# Designing a minibinder for a PRC-barrel domain protein

The surface this binder covers takes in a helix with aromatic side chains, a neighboring region of strands, and loops carrying charged residues. It belongs to a PRC-barrel domain-containing protein from Bacillaceae, and the 86-residue minibinder meets it with two helices. None of these binders has been made or tested, and all structures and binding effects are predictions.

Target sequence: MGDYIVNQAGAKIYRDINKHQLLNIPVLQSDEEVGVVYEVLSVGSLGLNRDHIITVKKQDQVVAYRLPNDLSGWAEHVQLFSYQGKKVFPSKVEFGNLNNENYAHIY

Starting binder: SKLEKLKSELIKALNLFTVLKEEIGISSSDARRLRKIIIKIVRRGKITKSEARFLAKYLKKFAKEEKEFEELAAEMDDEEIYKLVN

A model of the two together, with the target as the first chain:
């Protein structure tokens, strides 16, 4: 009974959701600015509260982050398509904040 | 305001456009252009008539896949978008 499991993408997933850092999403300052881009390997849910976790490839590591709640709709859509057999990941995904709302843009 | 409503709806559409790329038939190049136009509108930049037509075209395609945006697409043709933003 370990403190964590390793998911299919290779990230450590802890039973305690709070051990995962919240994904850092920059606020865009101009229309020429690009948000932060990650290579996203998967999106999943963790625990009884349906908290969403993304798994990203970061340099030489695979890391899981918590998603902010305002991206739950996006997370549910991509999970639904993946469940239906659509290959959504791996993909490069840009995250940014515009007008106090987070967005996710799959390249 | 009507402009602020448009901005909020466009950010929501931006999240869903990318998930629905194959369904709406948008290339990666066009998706990047669409993103830039949406960001320009949200940040109160001016857009061209061509950009307004481009946005209106893809909003209509998006609305065919997502019923919650049918009203937006019906209210916001290229001329209305151009006037409202500029």
């Amino acid at each position: 009974m370990g403190d964590y499991i390793v998911n299919q993408a290779g990230a450590k997933i802890y039973r305690d959701i709070n051990k995962h850092q919240l994904l850092n999403i920059p606020v865009l300052q101009s229309d020429e600015e690009v948000g932060v881009v990650y290579e996203v390997l998967s999106v999943g849910s963790l625990g009884l509260n349906r908290d969403h976790i993304i798994t990203v490839k970061k340099q030489d590591q695979v890391v899981a982050y918590r998603l902010p709640n305002d991206l739950s709709g996006w997370a549910e859509h991509v999970q639904l398509f993946s469940y239906q057999g659509k290959k959504v990941f791996p993909s490069k995904v840009e995250f940014g904040n515009l007008n106090n709302e987070n967005y996710a843009h799959i390249y | 305001s009507k402009l602020e409503k448009l901005k909020s709806e466009l950010i929501k559409a931006l999240n869903l456009f990318t998930v629905l790329k194959e369904e709406i038939g948008i290339s990666s190049s066009d998706a990047r252009r669409l993103r830039k136009i949406i960001i320009k509108i949200v940040r109160r930049g001016k857009i061209t008539k061509s950009e307004a037509r481009f946005l209106a075209k893809y909003l209509k395609k998006f609305a065919k896949e997502e019923k919650e945006f049918e009203e937006l697409a019906a209210e916001m043709d290229d001329e209305e978008i151009y006037k409202l933003v500029n």

Each design changes one binder residue in the running best, which at first is the starting binder.

1. R43P replaces an arginine in the binder's second helix that hydrogen bonds to the backbone of target Leu28 and Gln29 and lies against target Gln29, Ser30 and Asp31. The change is predicted to impair binding and is dropped. No reliable bound arrangement emerges, perhaps because proline, lacking a backbone NH, distorts the helix.

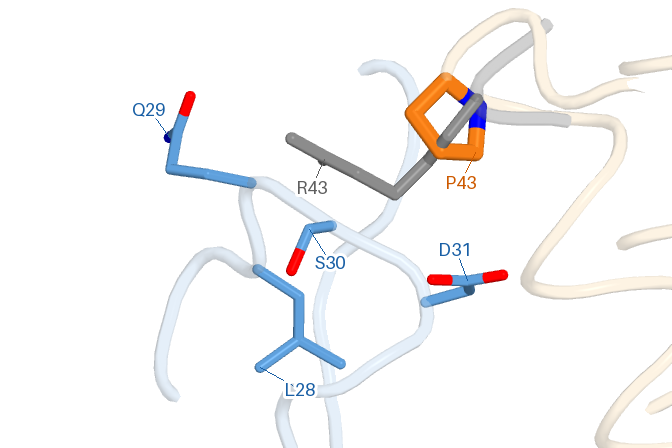
R43P beside target Leu28, Gln29, Ser30 and Asp31, with the old side chain gray, the new one orange and target residues blue. Dashes in these pictures mark polar contacts in a single prediction; the text follows the consensus of the predictions, so the two can differ.

2. K2R alters a lysine early in the binder's first helix that makes no lasting contact with the target. Predicted binding is essentially unchanged, and Lys2 stays. Arginine keeps the positive charge and likewise finds no partner.

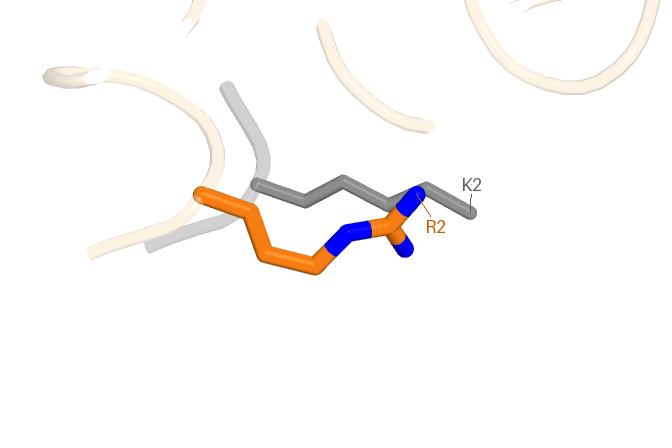
K2R, with no target residue near enough to be drawn.

3. T18E changes a first-helix threonine that rests against target His105 and Ile106 and hydrogen bonds to the latter's backbone. This is computed to be unfavorable, so the threonine remains. The complex cannot be modelled with confidence. Glutamate may be too long, and too costly to strip of water, to sit so near the target's backbone.

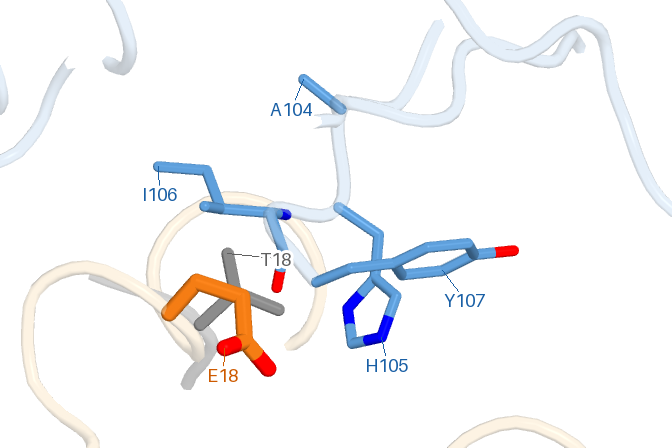
The T18E change near target His105, Ile106 and Tyr107.

4. N15Q lengthens a first-helix asparagine that touches target Trp74 and Tyr103 and hydrogen bonds to the backbone of target Ala104. The predicted effect is neutral, and the change is set aside. Glutamine keeps the aromatic contacts, reaches target Leu71, and hydrogen bonds to target Trp74 and Asn102 instead. Binder Val19 loses its backbone hydrogen bond to target Lys86, so gains and losses may cancel.

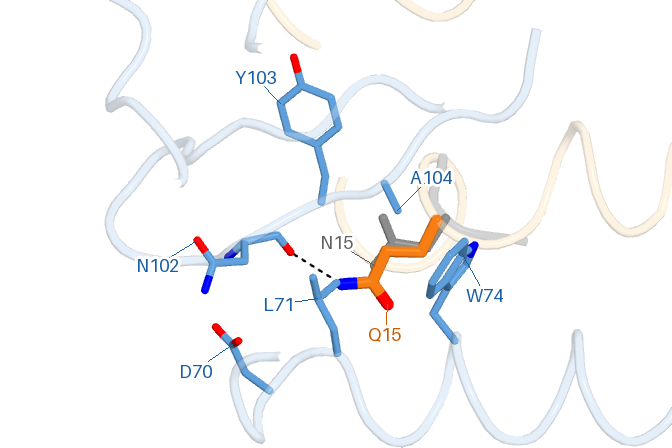
N15Q among target Leu71, Trp74, Asn102, Tyr103 and Ala104.

5. T18S removes a methyl group from the threonine lying against target His105 and Ile106. The result is a predicted gain, and this design becomes the running best. Serine keeps both contacts and the hydrogen bond to the Ile106 backbone. The contacts alone do not explain the gain, but a smaller side chain may fit more comfortably.

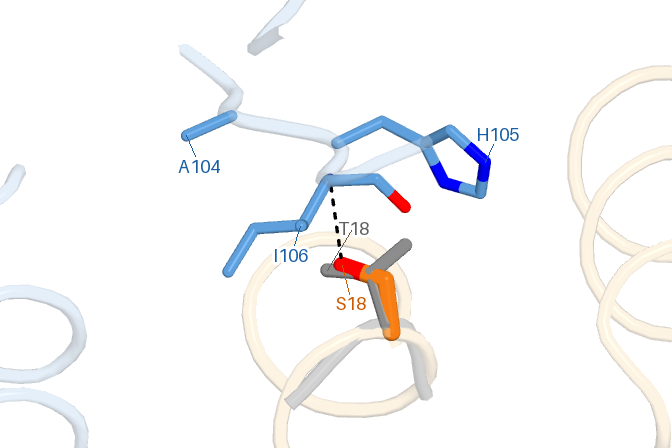
T18S next to target Ala104, His105 and Ile106.

6. E23D shortens a first-helix glutamate that forms a salt bridge with target Lys86 and leans on target Phe81. A loss is predicted, so Glu23 is retained. Aspartate preserves the salt bridge but no longer reaches the ring, which suggests that length matters here as well as charge.

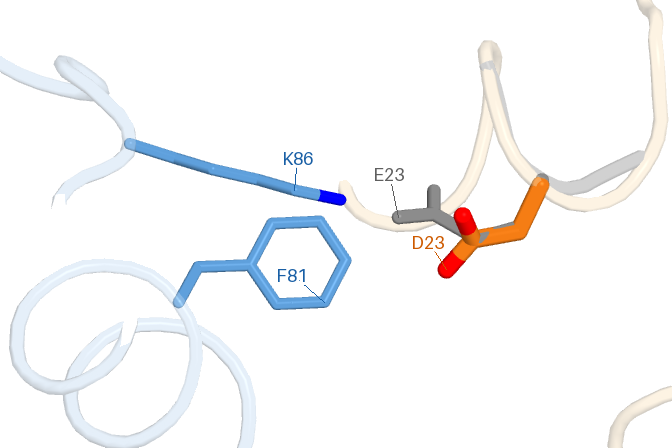
E23D with target Phe81 and Lys86.

7. L20M exchanges a first-helix leucine that sits against target Phe81. It is predicted to improve binding and joins Ser18 in the running best. Methionine touches the same residue, so no new partner accounts for the gain. Its flexible, sulfur-containing chain may settle better against the aromatic ring.

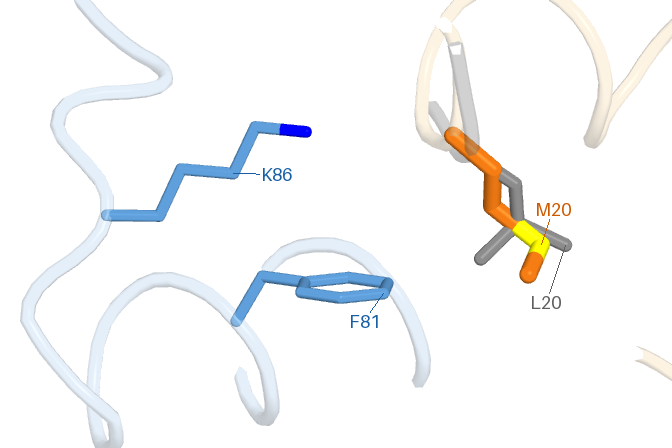
L20M alongside target Phe81 and Lys86.

8. S18T puts threonine back in place of the serine touching target His105 and Ile106, now with binder Met20 present. The reversal is computed to be unfavorable, and serine stays. The local contacts persist and binder Val19 gains one with target His77, but binder Lys21 loses its hydrogen bond to the backbone of target Tyr107. The extra methyl may nudge the helix out of place.

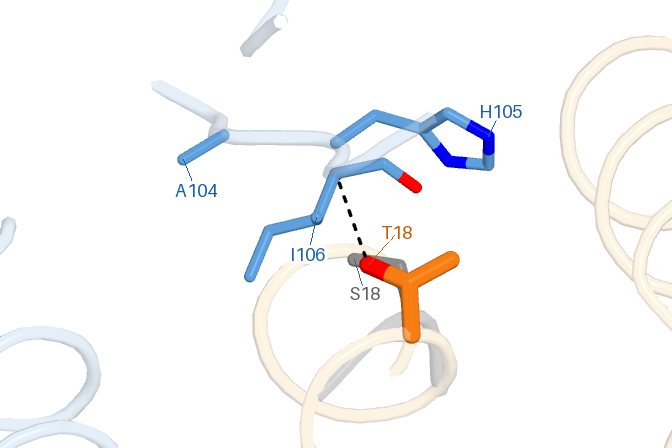
S18T close to target Ala104, His105 and Ile106.

9. R43L replaces the arginine that hydrogen bonds to the backbone of target Leu28 and Gln29 and also touches target Ser30, Asp31 and Leu98. The change is computed to be favorable and is carried into the running best. Leucine gives up those hydrogen bonds and the Asp31 contact but nestles against target Gln29, Ser30 and Leu98. Binder Lys36 gains a salt bridge with target Glu32, binder Ile39 meets target Tyr103, and binder Lys40 meets target Asp31, while some first-helix contacts fade. A compact, helix-friendly hydrophobe may let the second helix seat better.

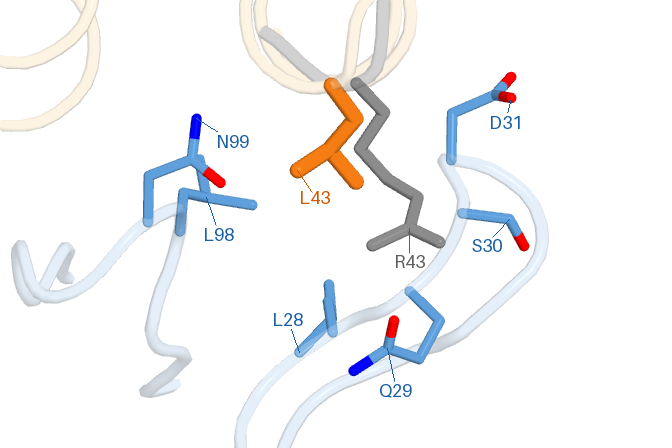
R43L amid target Leu28, Gln29, Ser30, Asp31, Leu98 and Asn99.

10. K2R is tried on the updated binder, where Lys2 still has no stable partner on the target. No real difference in binding is predicted, and the running best stands. Arginine also stays clear of the target, so the contacts that shift elsewhere may simply reflect variation between models.

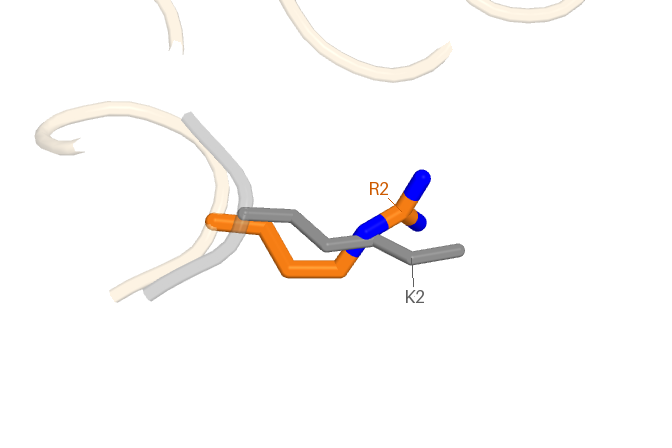
K2R, without any target residue within drawing range.

11. S18Q enlarges the serine that contacts target His105 and hydrogen bonds to the backbone of target Ile106. A large loss is predicted, and the change is discarded. Glutamine still touches Ile106 but loses the hydrogen bond and the His105 contact, and binder Lys21, Ile39 and Val42 lose interactions too. Since glutamine is uncharged, size looks like the problem it shares with glutamate.

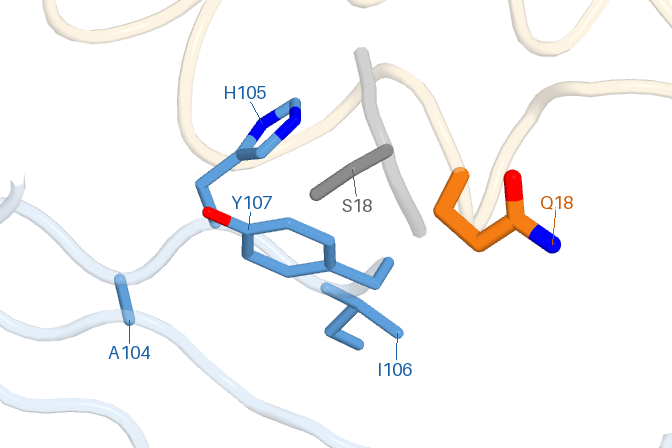
S18Q by target His105, Ile106 and Tyr107.

12. L16T swaps a first-helix leucine resting on target His77 for a smaller, polar residue. Predicted binding holds about level, so Leu16 stays. Threonine only grazes the histidine, but binder Val19 and Met20 now touch it and may make up the difference.

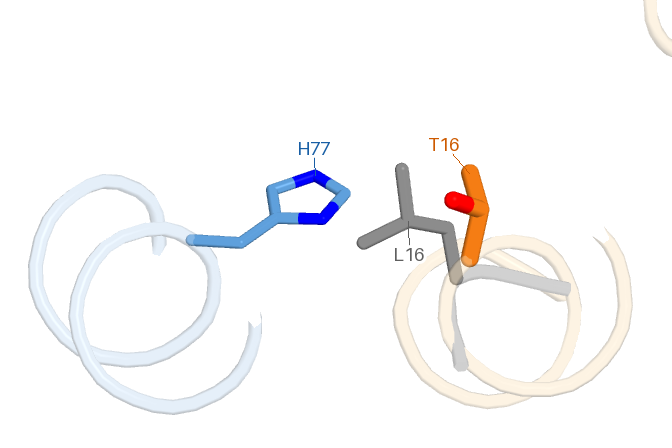
L16T opposite target His77.

13. E22K reverses the charge of a first-helix glutamate that just brushes target Lys86. The change is computed to be neutral and is not kept. The new lysine makes no persistent target contact, and binder Glu23 keeps its salt bridge to Lys86, suggesting that the charge at 22 contributes little.

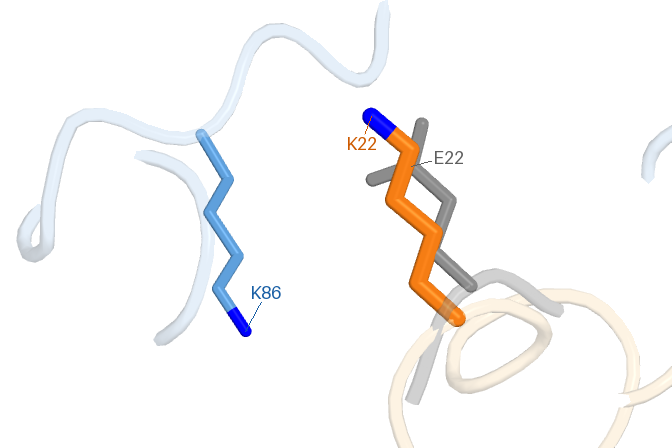
E22K in the vicinity of target Lys86.

14. V19E alters a first-helix valine that lies against target Val78 and Phe81, with its backbone hydrogen bonded to target Lys86. This is predicted to impair binding severely, and valine is retained. Glutamate hydrogen bonds to target His77 and still touches Phe81, but the Val78 and Lys86 interactions vanish, along with several elsewhere. Placing a charge in this hydrophobic patch probably costs far more than the new bond repays.

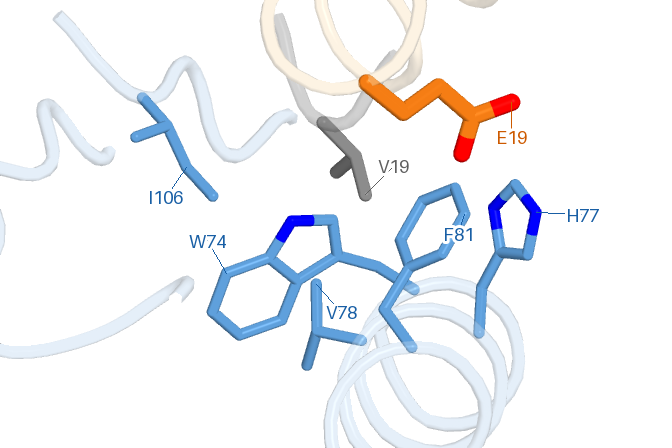
V19E among target Trp74, His77, Val78, Phe81 and Ile106.

15. R32Q removes the charge from a second-helix arginine in glancing contact with target His105 and Tyr107. Neither gain nor loss is predicted, and Arg32 remains. Glutamine lies more fully against Tyr107, a benefit perhaps offset by contacts lost at binder Ile39 and Val42.

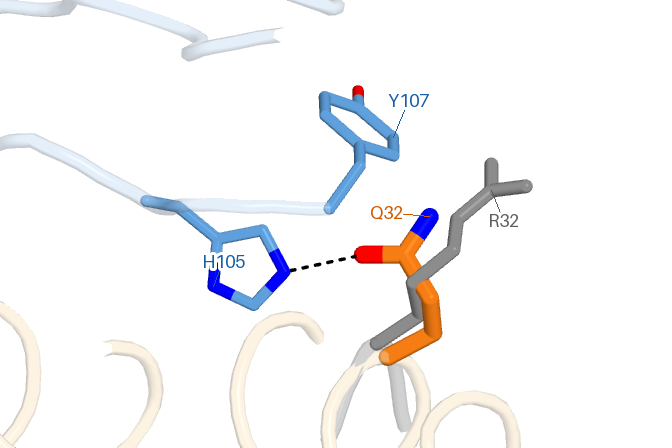
R32Q near target His105 and Tyr107.

16. I39L reshapes a second-helix isoleucine that touches target Asp31, Leu98 and Tyr103. It has little predicted effect on binding and is not adopted. Leucine keeps the first two contacts but loses the tyrosine, while binder Val42 and Leu43 shed contacts and the first helix gains some. Either hydrophobic shape seems to serve.

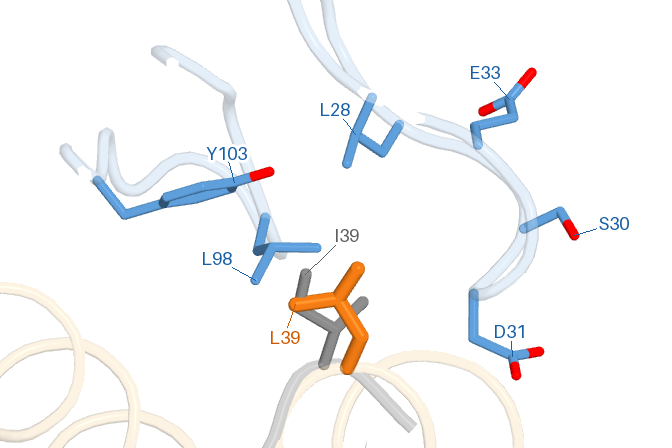
I39L surrounded by target Leu28, Asp31, Leu98 and Tyr103.

The best design overall is design 9, which combines T18S, L20M and R43L. Its interface is modelled with confidence, and it is predicted to bind far better than the starting binder.

Final binder: SKLEKLKSELIKALNLFSVMKEEIGISSSDARRLRKIIIKIVLRGKITKSEARFLAKYLKKFAKEEKEFEELAAEMDDEEIYKLVN

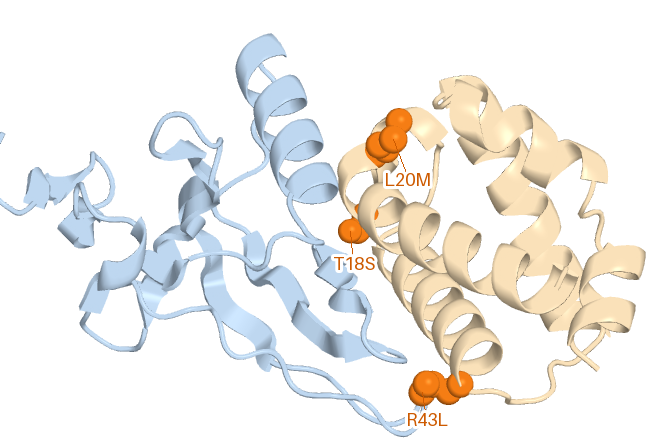
The whole final complex, with the target pale blue, the binder pale orange and the side chains that differ from the start as orange spheres.

For this target, the predictions favor a binder whose first helix places a small hydroxyl side chain at 18, against target His105 and Ile106, with serine preferred to threonine. They favor hydrophobic residues beside it: valine at 19 against target Val78 and Phe81, and methionine at 20 against Phe81. Position 23 does better with glutamate than aspartate opposite target Lys86, while either amide side chain at 15 suits target Trp74 and Tyr103.

On the second helix, the predictions favor leucine at 43 and accept isoleucine or leucine at 39, both touching target Leu98. Binder Arg35 and Lys36 form salt bridges with target Glu94 and Glu32, though neither position is varied here. Binder positions 2, 16, 22 and 32 tolerate the substitutions tried. The changes to avoid, as predicted, are long side chains at 18, a negative charge at 19, a shorter acid at 23 and proline at 43.